# Fitting a helical minibinder to CLIP-associating protein 1-like

The site on this target, CLIP-associating protein 1-like from Neognathae, poses a problem of mixed chemistry. Its helices expose leucines, isoleucines and methionines, interspersed with charged side chains and with glycines that leave the backbone accessible. A binder has to cover the hydrophobic surface while accommodating the polar groups beside it.

Target sequence: MEPAGMDYFCDQVQQKDVGRRMQVGQELLEYLSDPARSSDLEQDQQRLDKVIDELTGWVNSSNFKVALLGLDVLGAFVDRLSGRFKPYIGTVLLPLIDRMGDAKDQVREQAQNLILKLMDEAAPPM

Starting binder, 85 residues: EEEEEIERRRARRRRRRRRMDEEEKYLIDKLEEVNKKWIKRVRKDFGKGNPRLASIIIEKIKKIFKKIIKFVKRYFKEEREEDED

A model of the two together, with the target as the first chain:
């Protein structure tokens, strides 16, 4: 049996149960932290697009724990993809800016941190 | 027929540009709204007890939002440049 890959995550990020999202999010963080394990990350562009789209749904969740995890996982995608995250900036801008206006301090701070991370990755060469 | 095709391509390009302009304006307006909320919150939390700290934090907030607005403007400028082809 092959280790969990993008086929698994593309299917699993669509789960709406809060407990399942928390588990899937943690699995994604571990997957993205290891380049050798996540070597299939870009094999199917449509799957990658779908996962990132679904994660914006997590960021828009009224459950702040789900929103925080969505921000964490998107941040991990930014770290793992670096400049290759650029096609997704337009997709995540509005959700991130919305969360910067959130009622919870932690959500606002984490949204700010992610948008600053995007600015660093999108900046002209390093 | 050839002239109509050229005009259709020009019309599609104009519509894409309008959508980009409208989206950019919406995001910048939203950022300015959020900026005001952050500043208001700092004044509420620190303004009476530590007005100098509040002023320092507000200035940092203004600088951060200015950077983000500049980033959004650059993103849409680059999108428009790619569309010119």
């Amino acid at each position: 049996m092959e280790p969990a890959g993008m086929d698994y995550f593309c299917d699993q990020v669509q789960q709406k149960d809060v407990g399942r999202r928390m588990q899937v999010g943690q699995e994604l963080l571990e997957y993205l932290s290891d380049p050798a394990r996540s070597s299939d990350l870009e094999q199917d562009q449509q799957r990658l697009d779908k996962v990132i789209d679904e994660l914006t749904g997590w960021v828009n969740s009224s459950n702040f724990k789900v929103a925080l995890l969505g921000l964490d996982v998107l941040g991990a995608f930014v770290d793992r993809l670096s400049g290759r995250f650029k096609p997704y900036i337009g997709t995540v801008l509005l959700p991130l800016i919305d969360r910067m206006g959130d009622a919870k301090d932690q959500v606002r701070e984490q949204a700010q941190n992610l948008i600053l991370k995007l600015m660093d990755e999108a900046a002209p060469p390093m | 027929e050839e002239e109509e095709e050229i005009e259709r391509r020009r019309a599609r390009r104009r519509r894409r540009r309008r959508r980009m302009d409208e989206e950019e304006k919406y995001l910048i307006d939203k950022l300015e709204e959020v900026n005001k909320k952050w500043i208001k919150r700092v004044r509420k939390d620190f303004g009476k007890g530590n007005p100098r700290l509040a002023s320092i934090i507000i200035e940092k907030i203004k600088k951060i939002f200015k950077k983000i607005i500049k980033f959004v403007k650059r993103y849409f400028k680059e999108e428009r440049e790619e569309d010119e082809d």

The binder lays two helices across the site, and every substitution below is made in the binder. All structures and outcomes here are computed predictions, and none has been checked by experiment.

## Lysine 67 to leucine and phenylalanine 71 to valine

Changing lysine 67 to leucine and phenylalanine 71 to valine gives what is expected to be a much weaker binder than the starting design. Both sit on the second helix, where Lys67 only grazes the target's Met119 but Phe71 nestles among Ile89, Leu118, Met119 and Ala122. The variant cannot be placed reliably on the target. Loss of the ring is the natural suspect, though this pair alone cannot establish that.

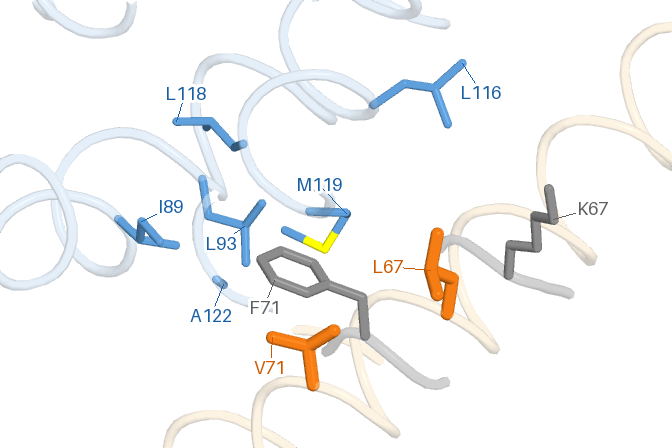
Binder positions 67 and 71, changed to leucine and valine, near target Ile89, Leu118, Met119 and Ala122, with old side chains gray, new ones orange and target residues blue. Throughout, dashed lines are the polar contacts of just the one model drawn; a bond that most other predictions lack is treated as absent in the text.

## Arginine 41 to glutamine

With arginine 41 changed to glutamine, the design is expected to bind about as well as the starting one. Arg41, on the first helix, lies against the target's Arg108, bringing like charges together. Glutamine removes that repulsion but makes no lasting contact of its own, so gain and loss may cancel. The substitution is not kept.

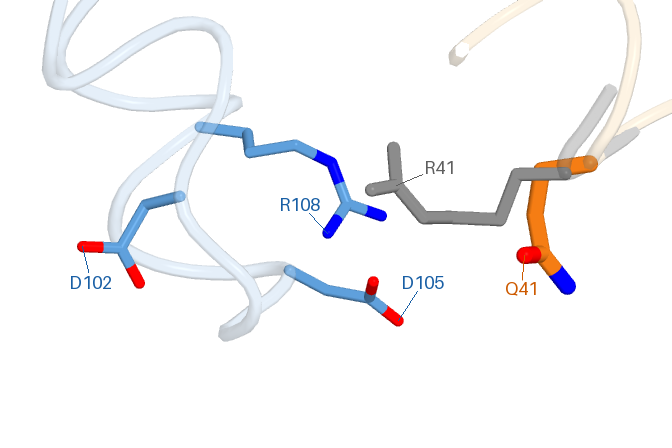
Arginine 41 to glutamine, with target Asp102, Asp105 and Arg108.

## Leucine 31 to tyrosine and arginine 74 to tyrosine

A weaker binder is expected when leucine 31 and arginine 74 both become tyrosine. In the starting design, Leu31 on the first helix touches the target's Ile97, and Arg74 on the second rests against Pro124 in a target loop. The new complex is too uncertain to read contacts from. Either ring might fit poorly, and their effects cannot be separated.

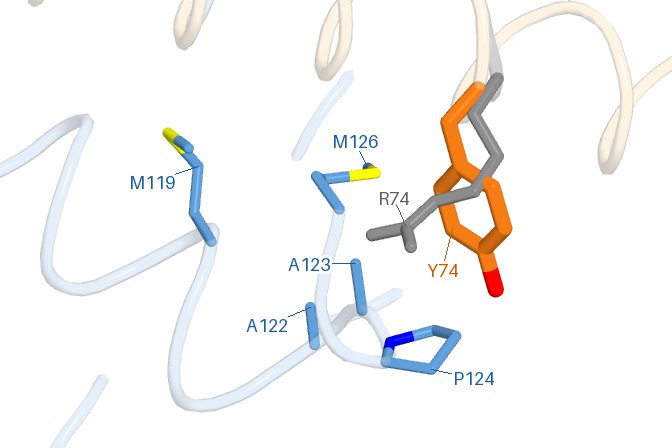
Arginine 74 to tyrosine, with target Met119, Ala122, Ala123 and Pro124.

## Arginine 74 to leucine and tyrosine 75 to arginine

Substituting arginine 74 to leucine together with tyrosine 75 to arginine is expected to make a far weaker binder. Next to the Arg74 contact with target Pro124, Tyr75 covers the target's Ile89, Gly90 and Leu93 and hydrogen bonds to the Gly90 backbone. No dependable binding mode emerges for the variant. A flexible, charged arginine is plausibly a poor stand-in for that ring, although position 74 may contribute too.

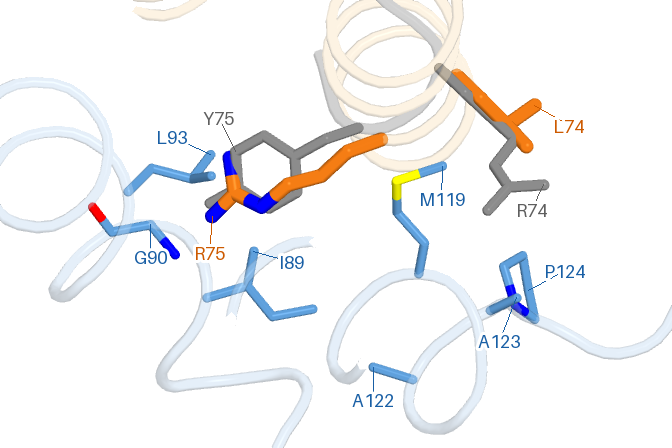
Arginine 74 to leucine and tyrosine 75 to arginine, with target Ile89, Gly90, Leu93 and Pro124.

## Lysine 30 to aspartate

On its own, lysine 30 to aspartate is expected to yield a much weaker binder. From the first helix, Lys30 lies along the target's Ile97 and forms a salt bridge with Asp98. With aspartate, the binder's placement becomes uncertain. The likely reason is that a short, negative side chain covers little of the isoleucine and turns an attraction into a repulsion.

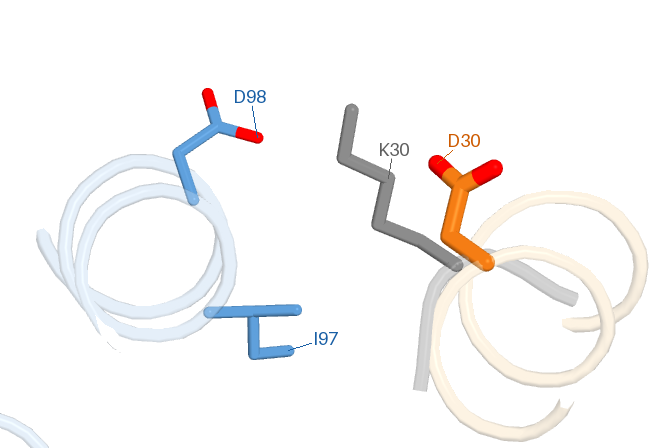
Lysine 30 to aspartate, laid onto the earlier design's pose, with target Ile97 and Asp98.

## Phenylalanine 71 to valine

The design carrying only phenylalanine 71 to valine is expected to be a far weaker binder. It has no well-defined position on the target, even with Lys67 intact, so this substitution is enough to produce a loss like that of the earlier pair. Valine is hydrophobic, but probably too short to span the target surface from Ile89 to Met119 as the ring does.

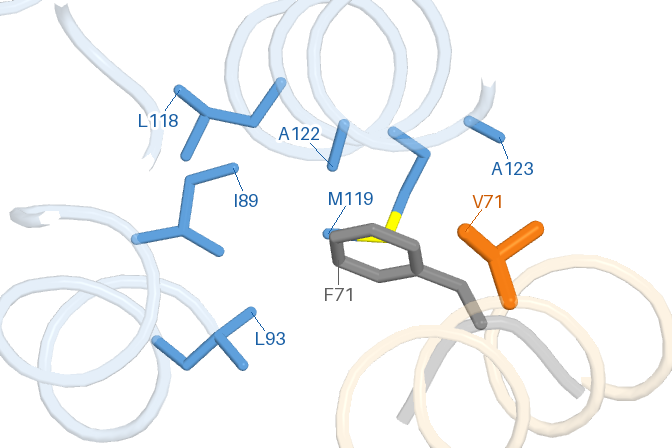
Phenylalanine 71 to valine, with target Ile89, Leu93, Leu118, Met119 and Ala122.

## Leucine 31 to lysine

Changing leucine 31 to lysine is expected to give a much weaker binder. The leucine's partner is the target's Ile97, a modest contact on paper, yet without it the model finds no convincing complex. Presumably a charged amino group is costly against this hydrocarbon surface, where nothing replaces the water it would lose.

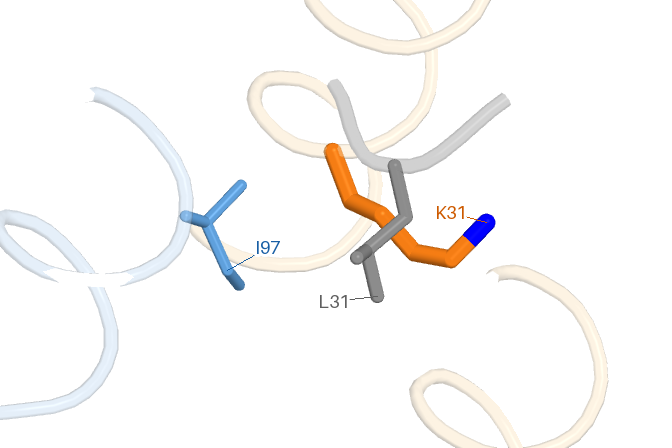
Leucine 31 to lysine, with target Ile97.

## Tyrosine 26 to phenylalanine and leucine 31 to valine

Little change in binding is expected from tyrosine 26 to phenylalanine combined with leucine 31 to valine. On the first helix, Phe26 meets the target's Leu94 as the tyrosine does, and Val31 still reaches Ile97. Both substitutions preserve the hydrophobic character of these contacts, which may be why the pair is tolerated. Neither is carried forward.

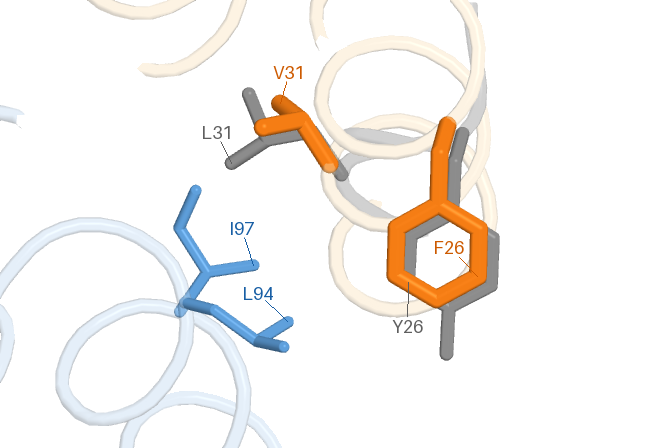
Tyrosine 26 to phenylalanine and leucine 31 to valine, with target Leu94 and Ile97.

## Leucine 27 to methionine and leucine 31 to histidine

Pairing leucine 27 to methionine with leucine 31 to histidine makes a design expected to be a far weaker binder. Leu27 sits against the target's Leu93, Leu94 and Ile97, and Leu31, a helical turn away, shares Ile97. The variant's contacts cannot be modelled with confidence. A polar histidine could be unwelcome here, as lysine seems to be, but the more flexible methionine may share the blame.

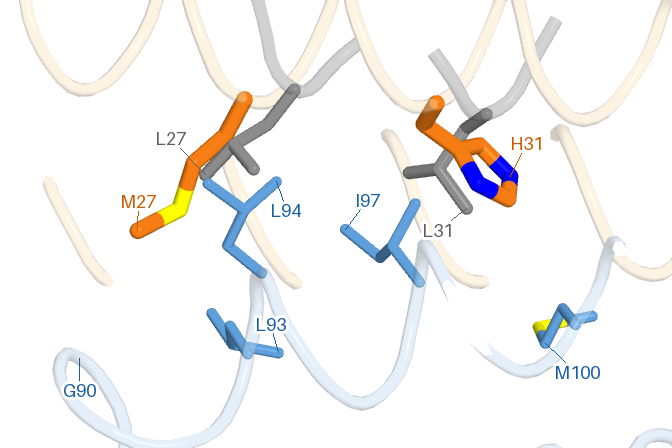
Leucine 27 to methionine and leucine 31 to histidine, with target Leu93, Leu94 and Ile97.

## Phenylalanine 65 to tyrosine and tyrosine 75 to glutamate

A much weaker binder is expected from phenylalanine 65 to tyrosine with tyrosine 75 to glutamate. Phe65, on the second helix, touches the target's Met100, while Tyr75 covers the patch around Gly90. The altered binder settles into no reliable arrangement. Both charged replacements for Tyr75 accompany large losses, suggesting that the patch prefers a ring, but neither is tested alone and the added hydroxyl at 65 could also matter.

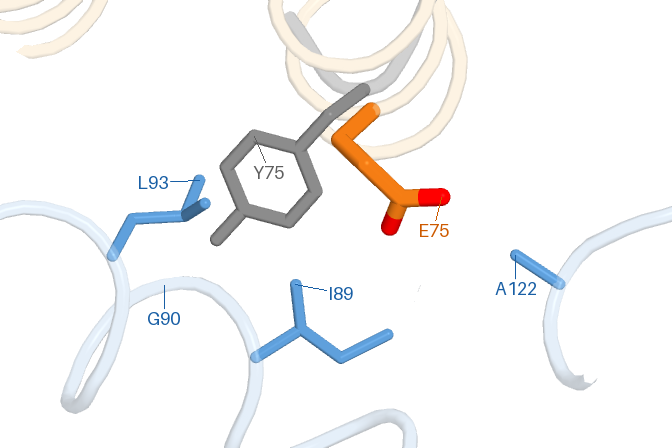
Tyrosine 75 to glutamate, with target Ile89, Gly90, Leu93 and Ala122.

## Arginine 41 to tryptophan

Substituting arginine 41 to tryptophan is expected to leave binding essentially unchanged. The indole keeps contact with the target's Arg108, without the like charge, and also touches Gly101. Since arginine, glutamine and tryptophan fare alike, this position appears to count for little in the present setting. The starting sequence remains the best design so far.

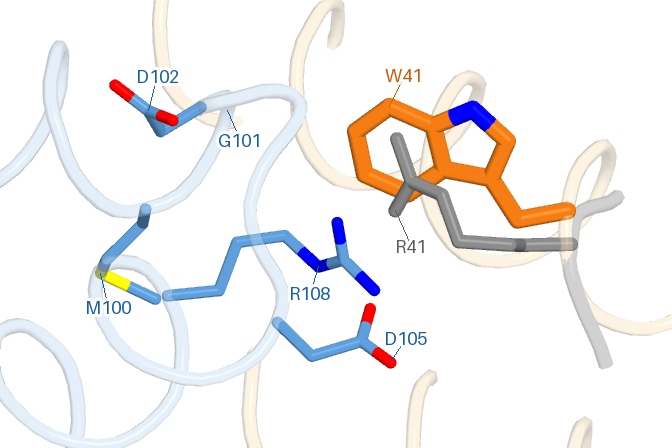
Arginine 41 to tryptophan, with target Gly101, Asp102 and Arg108.

## Lysine 67 to serine and phenylalanine 71 to leucine

With lysine 67 to serine and phenylalanine 71 to leucine, the design is expected to be a far weaker binder. Its position is too doubtful to show what becomes of the contacts around the target's Leu118 and Met119. Given the result with valine, leucine may also be an inadequate substitute for the flat ring, though the serine is not ruled out.

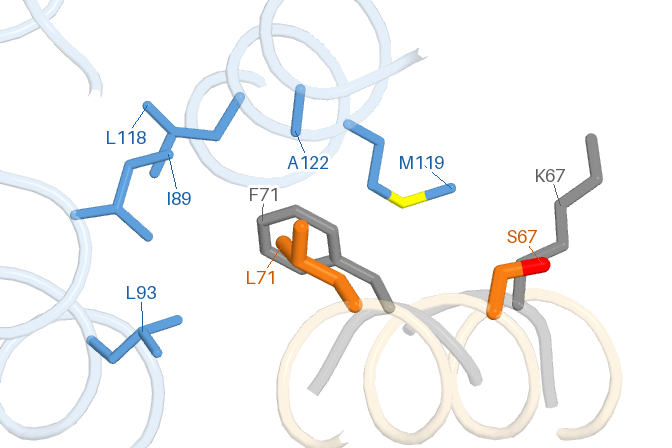
Lysine 67 to serine and phenylalanine 71 to leucine, with target Ile89, Leu118, Met119 and Ala122.

## Glutamate 23 to arginine and lysine 30 to arginine

Changing glutamate 23 to arginine and lysine 30 to arginine gives what is expected to be a stronger binder. Glu23, on the first helix, has no steady partner, whereas Arg23 hydrogen bonds to the backbone of the target's Gly90. Arg30 preserves both the contact with target Ile97 and the salt bridge to Asp98. Arginine's reach and hydrogen bond donors plausibly suit both places, but the credit cannot be divided. This becomes the best design so far, and both arginines are carried forward.

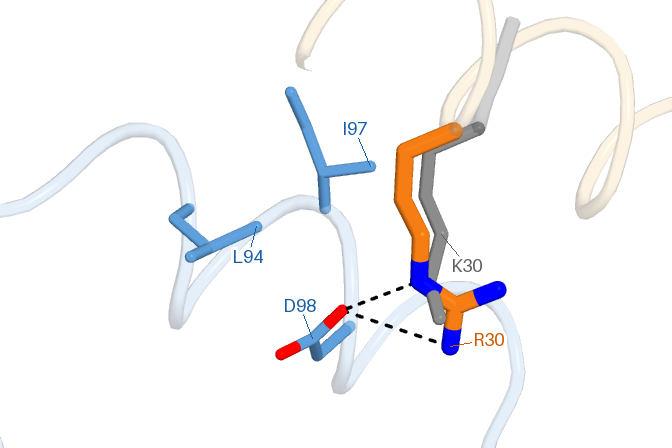
Lysine 30 to arginine, with target Leu94, Ile97 and Asp98.

## Phenylalanine 71 to tryptophan

Against that design, phenylalanine 71 to tryptophan is expected to be a weaker binder. Here Phe71 touches the target's Ile89, Leu118 and Met119, and the indole keeps these while extending to Leu93 and Ala122. The contacts therefore do not explain the loss. Taken with the smaller replacements, it suggests a space that suits phenylalanine's particular size and shape.

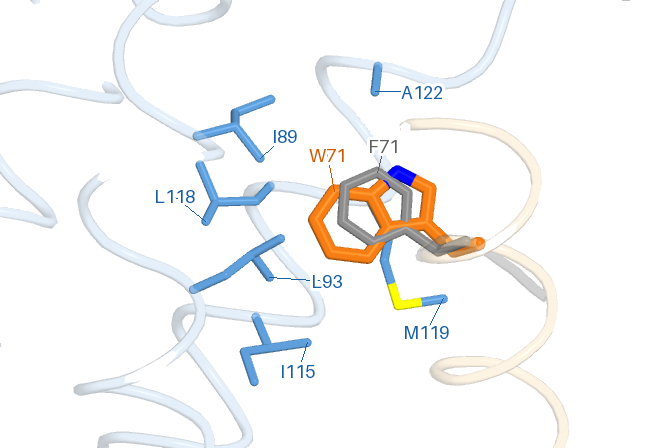
Phenylalanine 71 to tryptophan, with target Ile89, Leu93, Leu118, Met119 and Ala122.

## Leucine 27 to aspartate

A far weaker binder is expected from leucine 27 to aspartate. Asp27 still touches the target's Ile97 but gives up Leu93 and Leu94. The interface shifts around it: binder Arg30 picks up Leu94 and Tyr75 picks up Leu93, while Trp38 loses target Gln112. These adjustments apparently cannot offset placing a carboxylate on a hydrophobic patch.

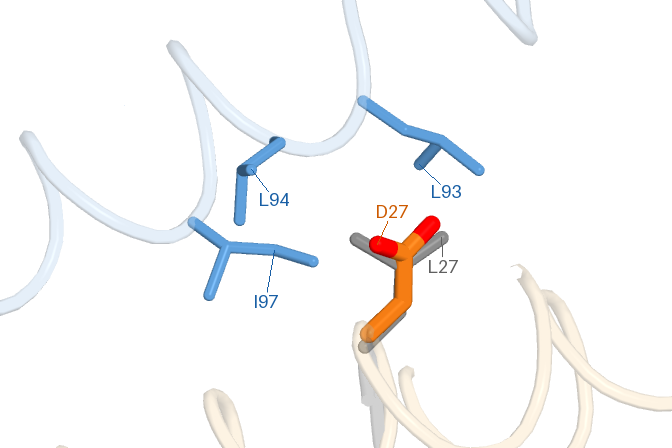
Leucine 27 to aspartate, with target Leu93, Leu94 and Ile97.

## Arginine 23 to leucine and leucine 31 to valine

Combining arginine 23 to leucine with leucine 31 to valine is expected to make a much weaker binder than the best design so far. Leu23 loses the hydrogen bond to the target's Gly90 and finds no other partner, while Val31 holds on to Ile97. The earlier tolerance of Val31 points toward position 23, but that was in a different background, and one lost hydrogen bond may not account for so large a drop.

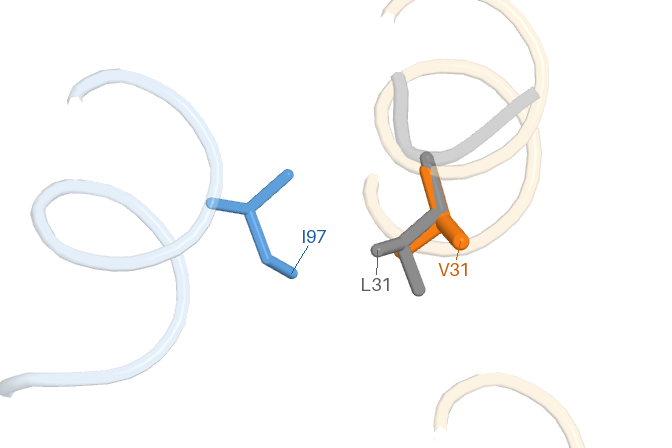
Leucine 31 to valine, with target Ile97.

## Tryptophan 38 to asparagine

Substituting tryptophan 38 to asparagine is expected to produce a much stronger binder, and the change is kept. On the first helix, Trp38 hydrogen bonds to the backbone of the target's Met100 and leans against Met100, Arg108 and Gln112. Asn38 retains only the hydrogen bond. Nearby, binder Arg41 gains a hydrogen bond to the backbone of target Gly101, and Val34 loses its contact with that glycine. One reading is that the small amide supplies the useful polar interaction without the indole's bulk, letting the helix settle more favorably.

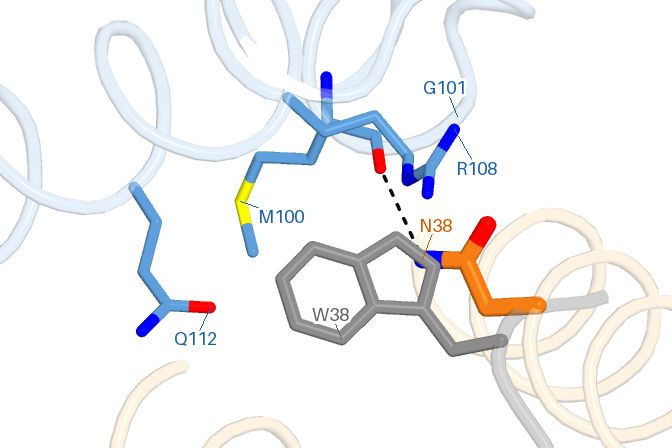
Tryptophan 38 to asparagine, with target Met100, Gly101, Arg108 and Gln112.

## The resulting design

The best design overall carries glutamate 23 to arginine, lysine 30 to arginine and tryptophan 38 to asparagine. It is expected to be a much stronger binder than the starting design, and its interface is predicted with confidence.

Final sequence: EEEEEIERRRARRRRRRRRMDEREKYLIDRLEEVNKKNIKRVRKDFGKGNPRLASIIIEKIKKIFKKIIKFVKRYFKEEREEDED

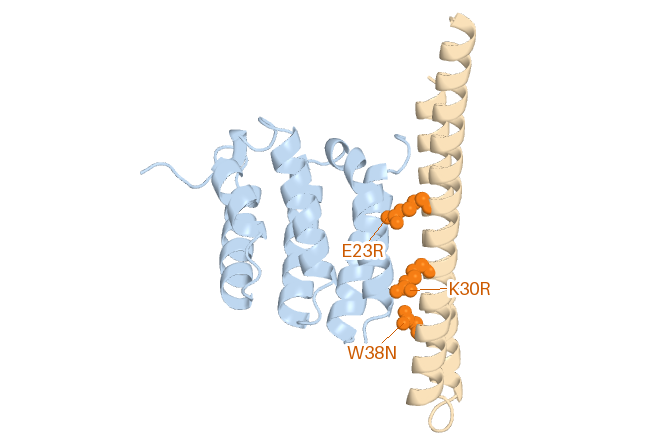
The whole final complex, with the target pale blue, the binder pale orange and side chains that differ from the start as orange spheres.

## What this target wants from a binder

The predictions favor a closely fitted hydrophobic center. Binder Leu27 and Leu31 cover the target's Leu93, Leu94 and Ile97, with valine tolerated at 31 in one pairing. Position 71 does best as phenylalanine, against Ile89, Leu118, Met119 and Ala122. Tyr75 looks worth keeping beside target Gly90, although it is only ever changed alongside another residue.

Around that center, the predictions favor hydrogen bond donors facing exposed target backbone, with Arg23 at Gly90 and the compact Asn38 at Met100, and a long, positive side chain at 30 for Asp98. Position 41 accepts varied side chains, at least while Trp38 is present. In the final model, binder Lys37 also bonds to the target's Gly101 backbone, and Glu78 and Glu82 form salt bridges with target Lys86, but these contributions are untested.

The predictions argue against aspartate at 27 or 30, lysine at 31, and either shrinking or enlarging Phe71. They also caution against adding bulk simply to touch more of the target, since at both 38 and 71 tryptophan makes broader contact than the residue that is expected to bind better.